Target, a PE family protein from Micromonospora: MTEQSVLANLGQFEWDSTESVSYEVAIEAVSQAVAAITPLIATARQQDNDAAVAELINLRKQCIAARNELRPTDHQAIADATQHYRNLAEQLGRRAA

Starting antibody Fv, with VH and VL each numbered sequentially: VH: QVQLVQSGAEVKKPGASVKVSCKASGYTFTNHNINWMRQAPGQGLEWMGWINPNSGATTYADKFQGRVTFTLDTSISTAYMELSRLRSDDTAVYYCARLVSKGIFFFDYWGQGTLVTVSS VL: DVVMTQSPLSLPVTLGQPASISCRSSQSFLYGNGNAPIHWYLQKPGQSPQLLIYLVFALYSGVPDRFSGSGSGTDFTLKISRVEAEDVGVYYCMQDQKEPATFGQGTKLEIK

A model of the two together, with the target as the first chain:
């Protein structure tokens, strides 16, 4: 068996189409929150606010880690992430405005 | 590194005033609002208001409006809270805290607290 | 004013066991389908409060990952997956979306 076959076996989890859609929605919600952090970092840097820069970078790292840990079969985590990260993105967007 | 150091404990009589200082170090003083909280013995935290060290703007919680004044001395990176017409139920530990950013509404550094005791 | 209501007010926990603290706001701060961001502080005995969690679930720098936050609507939860001796103190939730900023009554966590 080739190296490709080992990776294919690890990636052969069969997700139903509902799980794939819900998963993609959650991933997009987290990605939107991550994108909303970037202008806040830029503003904090312009203001010489090192503390805000550090915590916004920390927040971004936590969001990226959460996105990487999501699995299509974990329905509770998907529902939680969708709700939490949509709310976070909205709050961060208001800050940037 | 970042530090907020408050003035020492005070004992006051009813009707007097108290002025608590909060000296900031380790950061640009004018970049962060200073909030004031208090905590009566055995009780929870109560927000009193804030001052913006850049603009001098203030907000006072309604409960303290007319009795509390926040002031600054930016040359020594110090904020002050003055509470007048003291009553026995003003006995509390008073805290200053730094707001991390206007857009992120939490207090990342707190002073050590100043006990104000109001008694006859 | 927005009232923040915590439960329980007293939480004795066996060392190494999980703990859960609830916080409920008297108002929603929704714009569309968003929730009010709340923050969690710990006041250890004889100390000033320290930030643990901000914006419902984000860990403040240096806070161990056995702490977590969650919630939506008006109901929010702080969890400790395994309580350690250093976790003893009073936990406060706070909202600052509407002035005056308001804190919950506090939850005193003790090792039994």
């Amino acid at each position: 068996m080739t190296e490709q076959s080992v990776l294919a076996n690890l990636g052969q989890f069969e997700w139903d189409s509902t799980e794939s859609v819900s998963y993609e929605v959650a991933i997009e919600a987290v990605s939107q929150a991550v994108a909303a952090i970037t202008p806040l970092i830029a503003t904090a840097r312009q203001q010489d606010n090192d503390a805000a820069v550090a915590e916004l970078i920390n927040l971004r790292k936590q969001c990226i880690a959460a996105r990487n840990e999501l699995r299509p079969t974990d329905h509770q985590a998907i529902a939680d992430a969708t709700q939490h990260y949509r709310n976070l993105a909205e709050q961060l967007g208001r800050r940037a405005a | 590194q970042v530090q907020l150091v408050q003035s020492g404990a005070e004992v006051k009589k009813p009707g007097a005033s108290v002025k608590v200082s909060c000296k900031a170090s380790g950061y640009t003083f004018t970049n962060h609002n200073i909030n004031w909280m208090r905590q009566a013995p055995g009780q929870g935290l109560e927000w009193m208001g804030w001052i913006n060290p850049n603009s001098g703007a203030t907000t006072y919680a309604d409960k303290f409006q007319g009795r509390v004044t926040f002031t600054l001395d930016t040359s020594i990176s110090t904020a002050y809270m003055e509470l007048s017409r003291l009553r026995s139920d003003d006995t509390a530990v008073y805290y200053c805290a730094r707001l991390v950013s206007k857009g992120i509404f939490f207090f990342d550094y707190w002073g050590q607290g100043t006990l104000v005791t109001v008694s006859s | 004013d927005v009232v923040m209501t915590q439960s329980p007010l007293s939480l004795p926990v066996t060392l190494g066991q999980p703990a859960s603290i609830s916080c409920r706001s008297s108002q929603s701060f929704l714009y569309g389908n968003g929730n009010a961001p709340i923050h969690w502080y710990l006041q250890k005995p004889g100390q000033s409060p320290q930030l643990l969690i901000y914006l419902v679930f984000a860990l403040y720098s240096g806070v161990p990952d056995r702490f977590s936050g969650s919630g939506s609507g008006t109901d929010f939860t702080l969890k400790i997956s395994r309580v350690e001796a250093e976790d003893v103190g009073v936990y406060y939730c706070m909202q600052d979306q509407k002035e005056p900023a308001t804190f919950g009554q506090g939850t005193k966590l003790e090792i039994k």

All structures and outcomes below were computed rather than measured, so they are plausible predictions that remain unverified.

## Mutant 1

VH I104→L / VL P37→Y ranked far better than the starting design, and both replacements were carried forward. In CDR-H3, leucine lay against target L56 as isoleucine had, and in CDR-L1, tyrosine took over proline's contact with target Q91. The broad aromatic ring may have covered that part of the helix more fully, or leucine's shape may have suited its nonpolar neighbour, but neither replacement was tested alone. The gain came despite the loss of hydrogen bonds from VH N31 to target Q47 and from VL G71 to target H84.

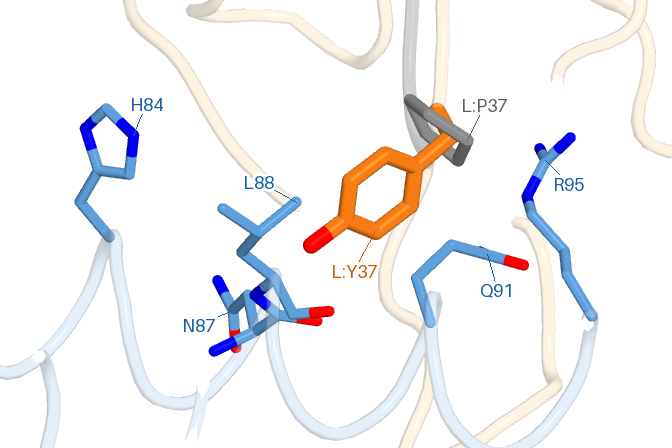
VL P37→Y, with the old side chain in gray, the new one in orange, and target H84, N87, L88, Q91 and R95 in blue. Throughout, dashed lines are the polar contacts of just the one model drawn; the description keeps to bonds found in a majority of the models.

## Mutant 2

VH H32→T / VL Y60→T ranked far worse than mutant 1, the best design so far. VH H32 in CDR-H1 had only grazed target N49 and A51, whereas VL Y60 in CDR-L2 had rested against target E55. The mutant could not be placed reliably on the target, so its contacts were unknown. Threonine is too short to offer the surface of a tyrosine ring, which made the VL replacement the likelier cause, though not a proven one.

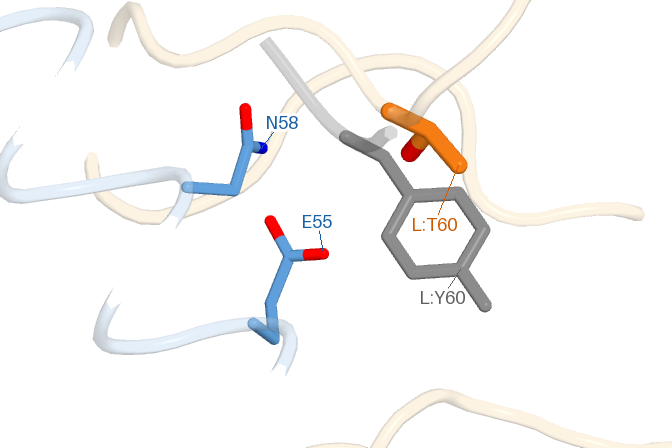
VL Y60→T near target E55 and N58, with the mutant overlaid on the earlier design's pose.

## Mutant 3

VH N31→S / VH F106→Y / VL Y60→R was predicted to be very harmful. VH N31 had made only slight contact with target Q47 and D48, while the rings of VH F106 and VL Y60 had both lain against target E55. No dependable binding arrangement emerged for the mutant. Arginine can in principle pair with glutamate, but that possibility did not rescue a combination that altered both of these aromatic neighbours of target E55.

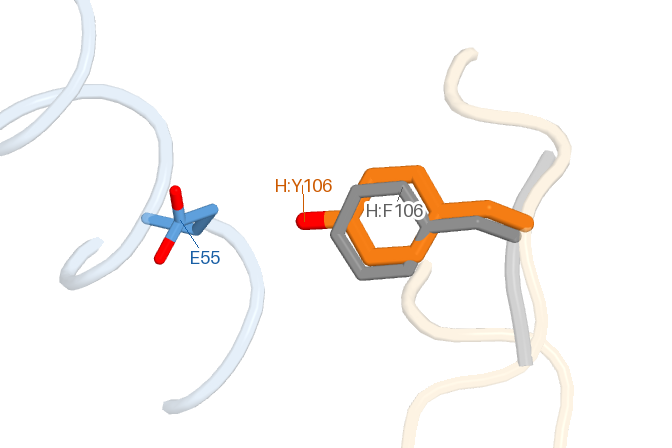
VH F106→Y beside target E55, with the mutant overlaid on the earlier design's pose.

## Mutant 4

With VH G103→V alone, the Fv was predicted to bind much more tightly, and this became the best design so far. The CDR-H3 glycine had made a backbone hydrogen bond to target R95, and valine packed against that residue instead. Arginine has a long hydrocarbon stem, so a compact nonpolar side chain probably supplied contact surface that glycine lacked. Elsewhere, VL L55 shifted from target L88 to target L59, and VL S72 lost its hydrogen bond to target Q83.

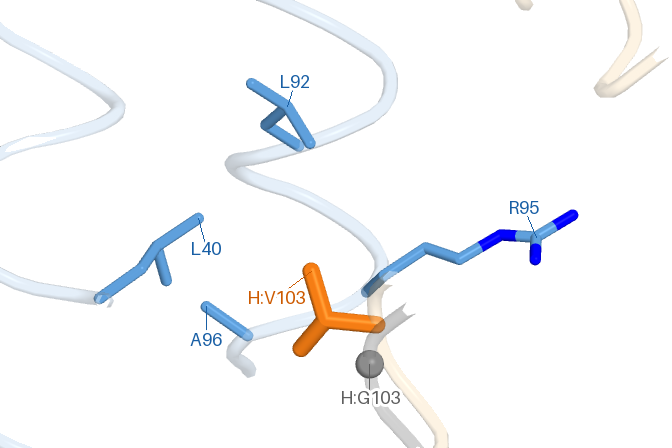
VH G103→V among target L40, L92, R95 and A96.

## Mutant 5

VH L99→M / VL Y37→R / VL D96→Y ranked worse than mutant 4. Neither residue at VH 99 touched the target consistently. VL Y37 had covered target Q91 and R95, but arginine kept only the Q91 contact. In CDR-L3, VL D96 had formed a salt bridge with target R95, and tyrosine found no steady partner. VH V103 also lost its contact with that arginine. Together, these changes suggested that the binder had given up its hold on target R95 while bringing a like charge near it.

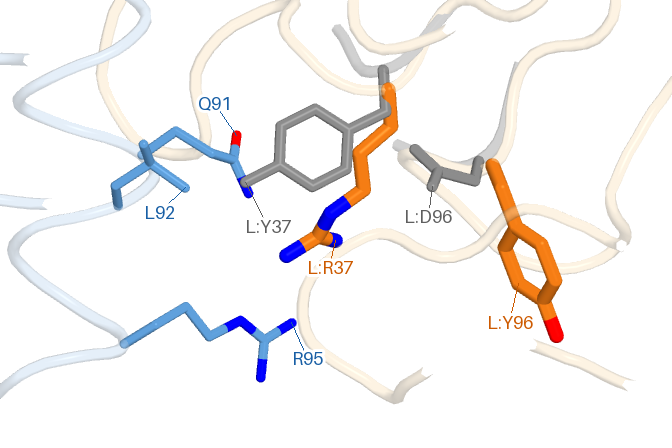
VL Y37→R / VL D96→Y near target Q91, L92 and R95.

## Mutant 6

Weaker binding than mutant 4 was predicted for VL Y37→Q / VL D96→Y. Glutamine scarcely reached target Q91 and R95, where the ring had packed, and the salt bridge from VL D96 disappeared again. VH F105 gained contact with target R95, while VL S61 lost its backbone hydrogen bond to target E55. No positive side chain was introduced this time, which pointed to the missing ring, the missing salt bridge or both as a cost shared with mutant 5.

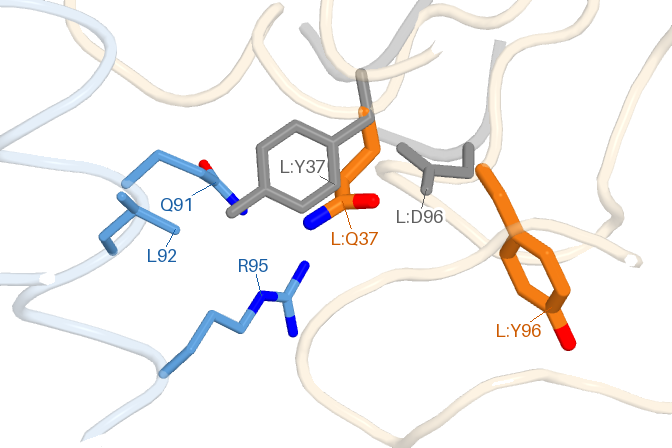
VL Y37→Q / VL D96→Y near target Q91, L92 and R95.

## Mutant 7

The single replacement VL L59→F was predicted to be harmful. This CDR-L2 position kept its backbone hydrogen bonds to target N58 and Q62, and the new ring added packing against Q62. VH N31 also regained its bond to target Q47, but VL F57 lost contact with target Y85. The larger side chain may have disturbed the seating of its own loop, although the contacts gave no clear explanation.

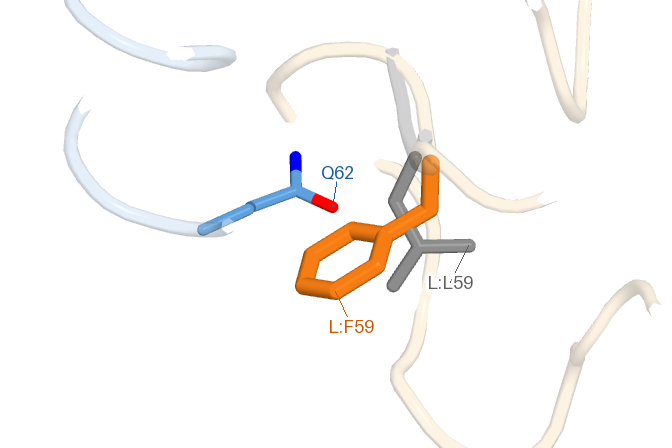
VL L59→F beside target Q62.

## Mutant 8

VL Y37→D ranked worse than the best design so far, still mutant 4. In place of tyrosine's packing, aspartate made a hydrogen bond to target Q91 and a salt bridge to target R95, and VL L55 lost contact with target L59. The new pairings looked complementary, but a carboxylate must shed tightly held water to form them, and it covers little surface. Because the replacement was made alone, it suggested that a ring was worth more here than charge pairing.

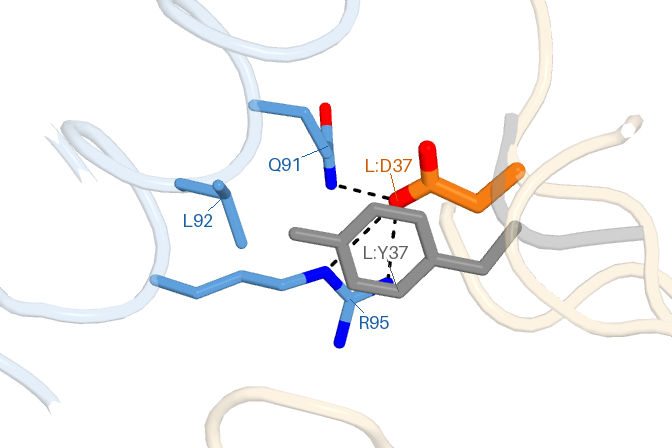
VL Y37→D near target Q91, L92 and R95.

## Mutant 9

The mutant carrying VL N33→D / VL N35→F / VL Y54→H was predicted to bind more weakly than mutant 4. VL N33 had hydrogen-bonded to target Q91 and R94, and aspartate held neither. Phenylalanine at VL 35 kept the contact with target N87 and added Q91. At framework position VL 54, histidine still bonded to and touched target E55, but lacked tyrosine's bond to the E55 backbone and its contact with target L59. The losses at VL 33, the shorter reach at VL 54, or both could have outweighed the added packing.

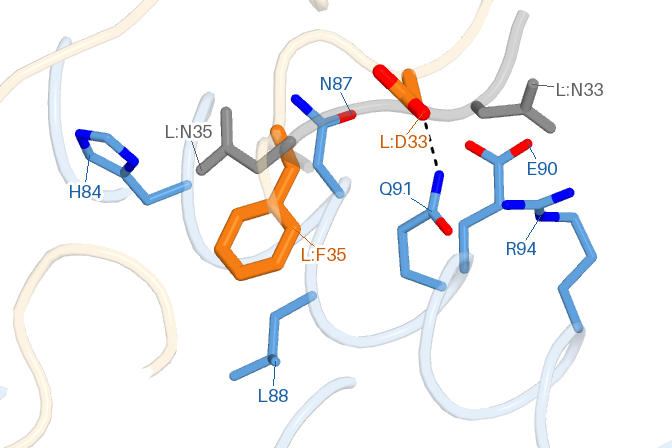
VL N33→D / VL N35→F along target H84, N87, L88, E90, Q91 and R94.

## Mutant 10

VL N35→T / VL Y37→H was predicted to be harmless, ranking about level with mutant 4, which remained the best design so far. Threonine touched target N87 as asparagine had. Histidine preserved the packing against target Q91 and R95 and added hydrogen bonds to both. Set beside the arginine, glutamine and aspartate mutants, this was consistent with a preference for a flat ring at VL 37, even a polar one.

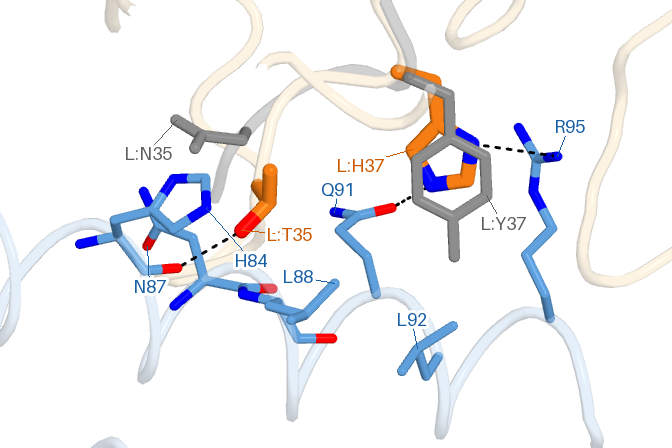
VL N35→T / VL Y37→H beside target residues including N87, Q91 and R95.

## Mutant 11

VH V103→S ranked worse than mutant 4. Serine touched target L40 and restored the backbone hydrogen bond to target R95 seen with glycine, but gave up valine's packing on that arginine. Both residues that made this bond had now ranked below valine, so nonpolar bulk seemed to matter more at this position.

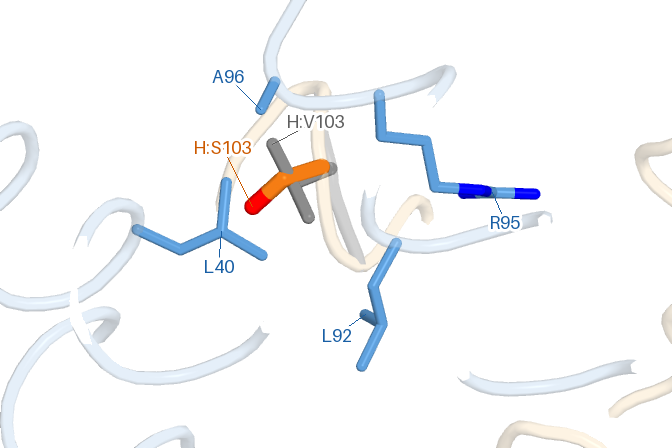
VH V103→S among target L40, L92, R95 and A96.

## Mutant 12

For VL Y60→W, the prediction was much weaker binding. Tyrosine had lain against target E55, and with tryptophan no trustworthy complex was obtained. This isolated VL 60 as a sensitive position and showed that being aromatic was not sufficient. The larger indole may not have fitted, or the tyrosine hydroxyl may have mattered. A need for tyrosine's particular shape would also agree with mutants 2 and 3.

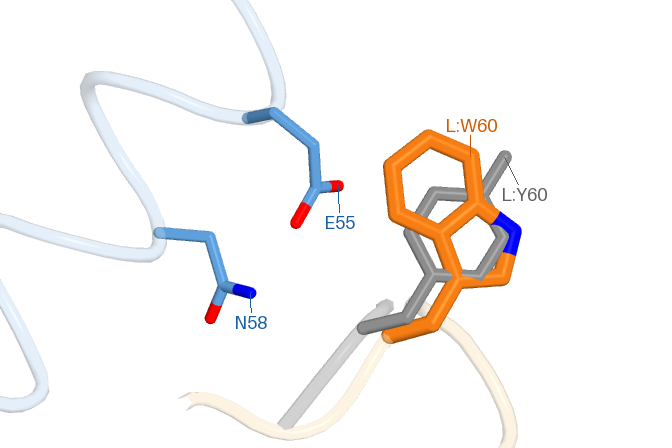
VL Y60→W near target E55 and N58, with the mutant overlaid on the earlier design's pose.

## Mutant 13

VH S101→T / VH F105→A / VL V56→Y was predicted to be helpful and succeeded mutant 4 as the best design so far. VH S101 had only brushed target N49 and A52, whereas threonine, with its extra methyl group, settled against A52. VH 105 remained marginal to target R95 with either side chain. Tyrosine at VL 56 kept valine's contact with target H84 and added a hydrogen bond to it.

Elsewhere, VH N31 bonded to the backbone of target Q47, VH L104 reached target E55 and VL N33 reached target Q83, while VL L55 left target L59. The closer fit at target A52 or H84 may have explained the gain, but the three replacements were not separated.

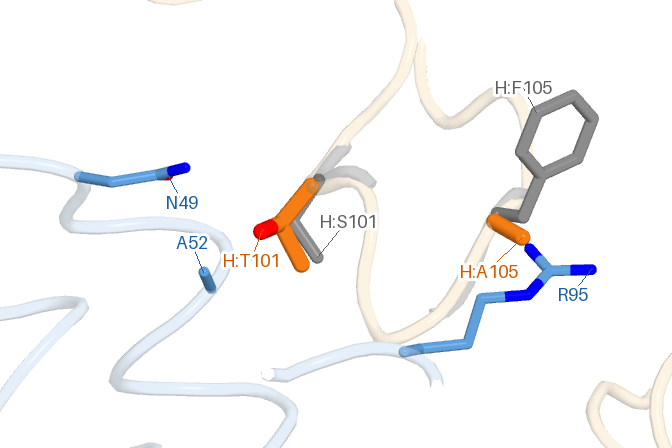
VH S101→T / VH F105→A near target N49, A52 and R95.

## Mutant 14

VH V100→T / VH F106→L ranked far worse than mutant 13. Threonine kept valine's backbone hydrogen bond to target N49 and its contact with A51, and also touched A52. Leucine lay against target E55 as phenylalanine had. These local contacts did not explain so large a drop. Changes across VL hinted at a wider shift: VL N33, A36 and S61 lost interactions with target Q83, Q91 and E55, respectively, while VL Y54 and L55 gained others.

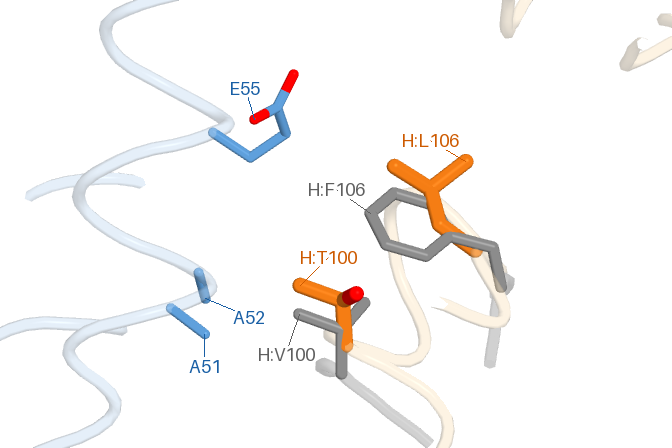
VH V100→T / VH F106→L near target A51, A52 and E55.

## Mutant 15

VH L104→Y / VL Y54→L / VL Y56→R was predicted to be strongly harmful relative to mutant 13. VH L104 had fitted against target E55 and L56, VL Y54 had hydrogen-bonded to target E55 and touched L59, and VL Y56 had bonded to target H84. The mutant's placement was too uncertain to assign new contacts. Tyrosine may have crowded VH 104, leucine could not supply a side-chain hydrogen bond at VL 54, and arginine removed the ring at VL 56. Any of these could have contributed.

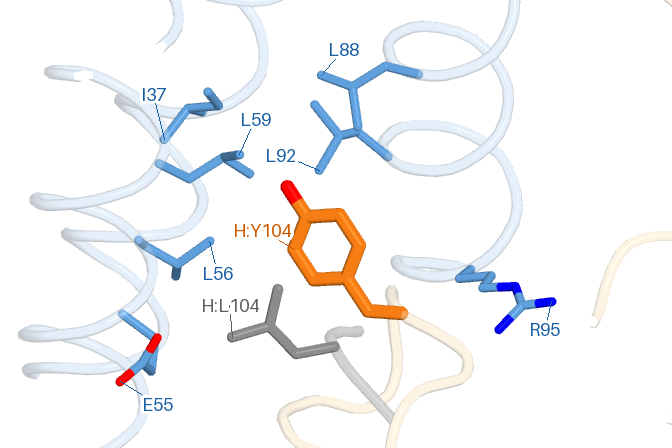
VH L104→Y among target I37, E55, L56, L59, L88, L92 and R95.

## Final design

Mutant 13 was the best overall and ranked far better than the start, with a confidently predicted interface. It carried VH S101→T / G103→V / I104→L / F105→A and VL P37→Y / V56→Y.

Final sequence: VH: QVQLVQSGAEVKKPGASVKVSCKASGYTFTNHNINWMRQAPGQGLEWMGWINPNSGATTYADKFQGRVTFTLDTSISTAYMELSRLRSDDTAVYYCARLVTKVLAFFDYWGQGTLVTVSS VL: DVVMTQSPLSLPVTLGQPASISCRSSQSFLYGNGNAYIHWYLQKPGQSPQLLIYLYFALYSGVPDRFSGSGSGTDFTLKISRVEAEDVGVYYCMQDQKEPATFGQGTKLEIK

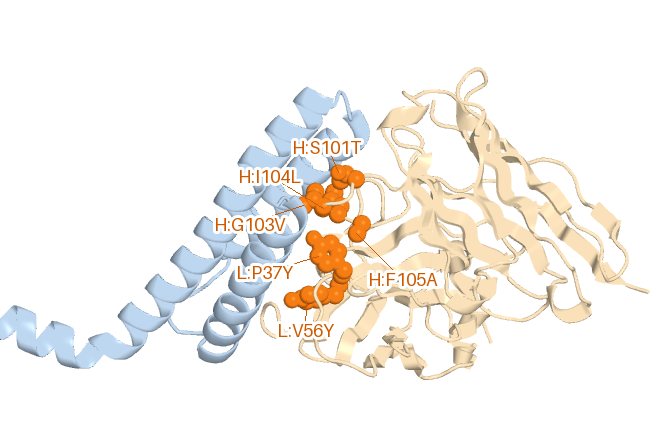
The whole final complex, with the target in pale blue, the binder in pale orange and the side chains that differ from the start as orange spheres.

## What the predictions favored

Around target E55, the predictions favored keeping the aromatic group of VL Y54, VL Y60 and VH F106, with hydrogen bonds from VL Y54 and S61. Every mutant that altered one of those rings ranked worse, although only VL Y60 was tested alone.

At target Q91 and R95, they favored side chains that packed well: tyrosine or possibly histidine at VL 37, and a compact nonpolar valine at VH 103. Keeping aspartate at VL 96 was supported only by combined replacements. So were leucine at VH 104 against target L56, valine and threonine at VH 100 and 101 against target A51 and A52, and tyrosine at VL 56 against target H84. VL F57 added nonpolar contact with target L59, H84 and L88, and the backbone of VL L59 bonded to target N58 and Q62.

The clearest things to avoid were larger side chains at VL 59 and 60, glycine or serine at VH 103, and aspartate at VL 37. On this helical surface, the predictions generally favored well-fitted packing, even against charged residues, over a hydrogen bond or salt bridge gained at its expense.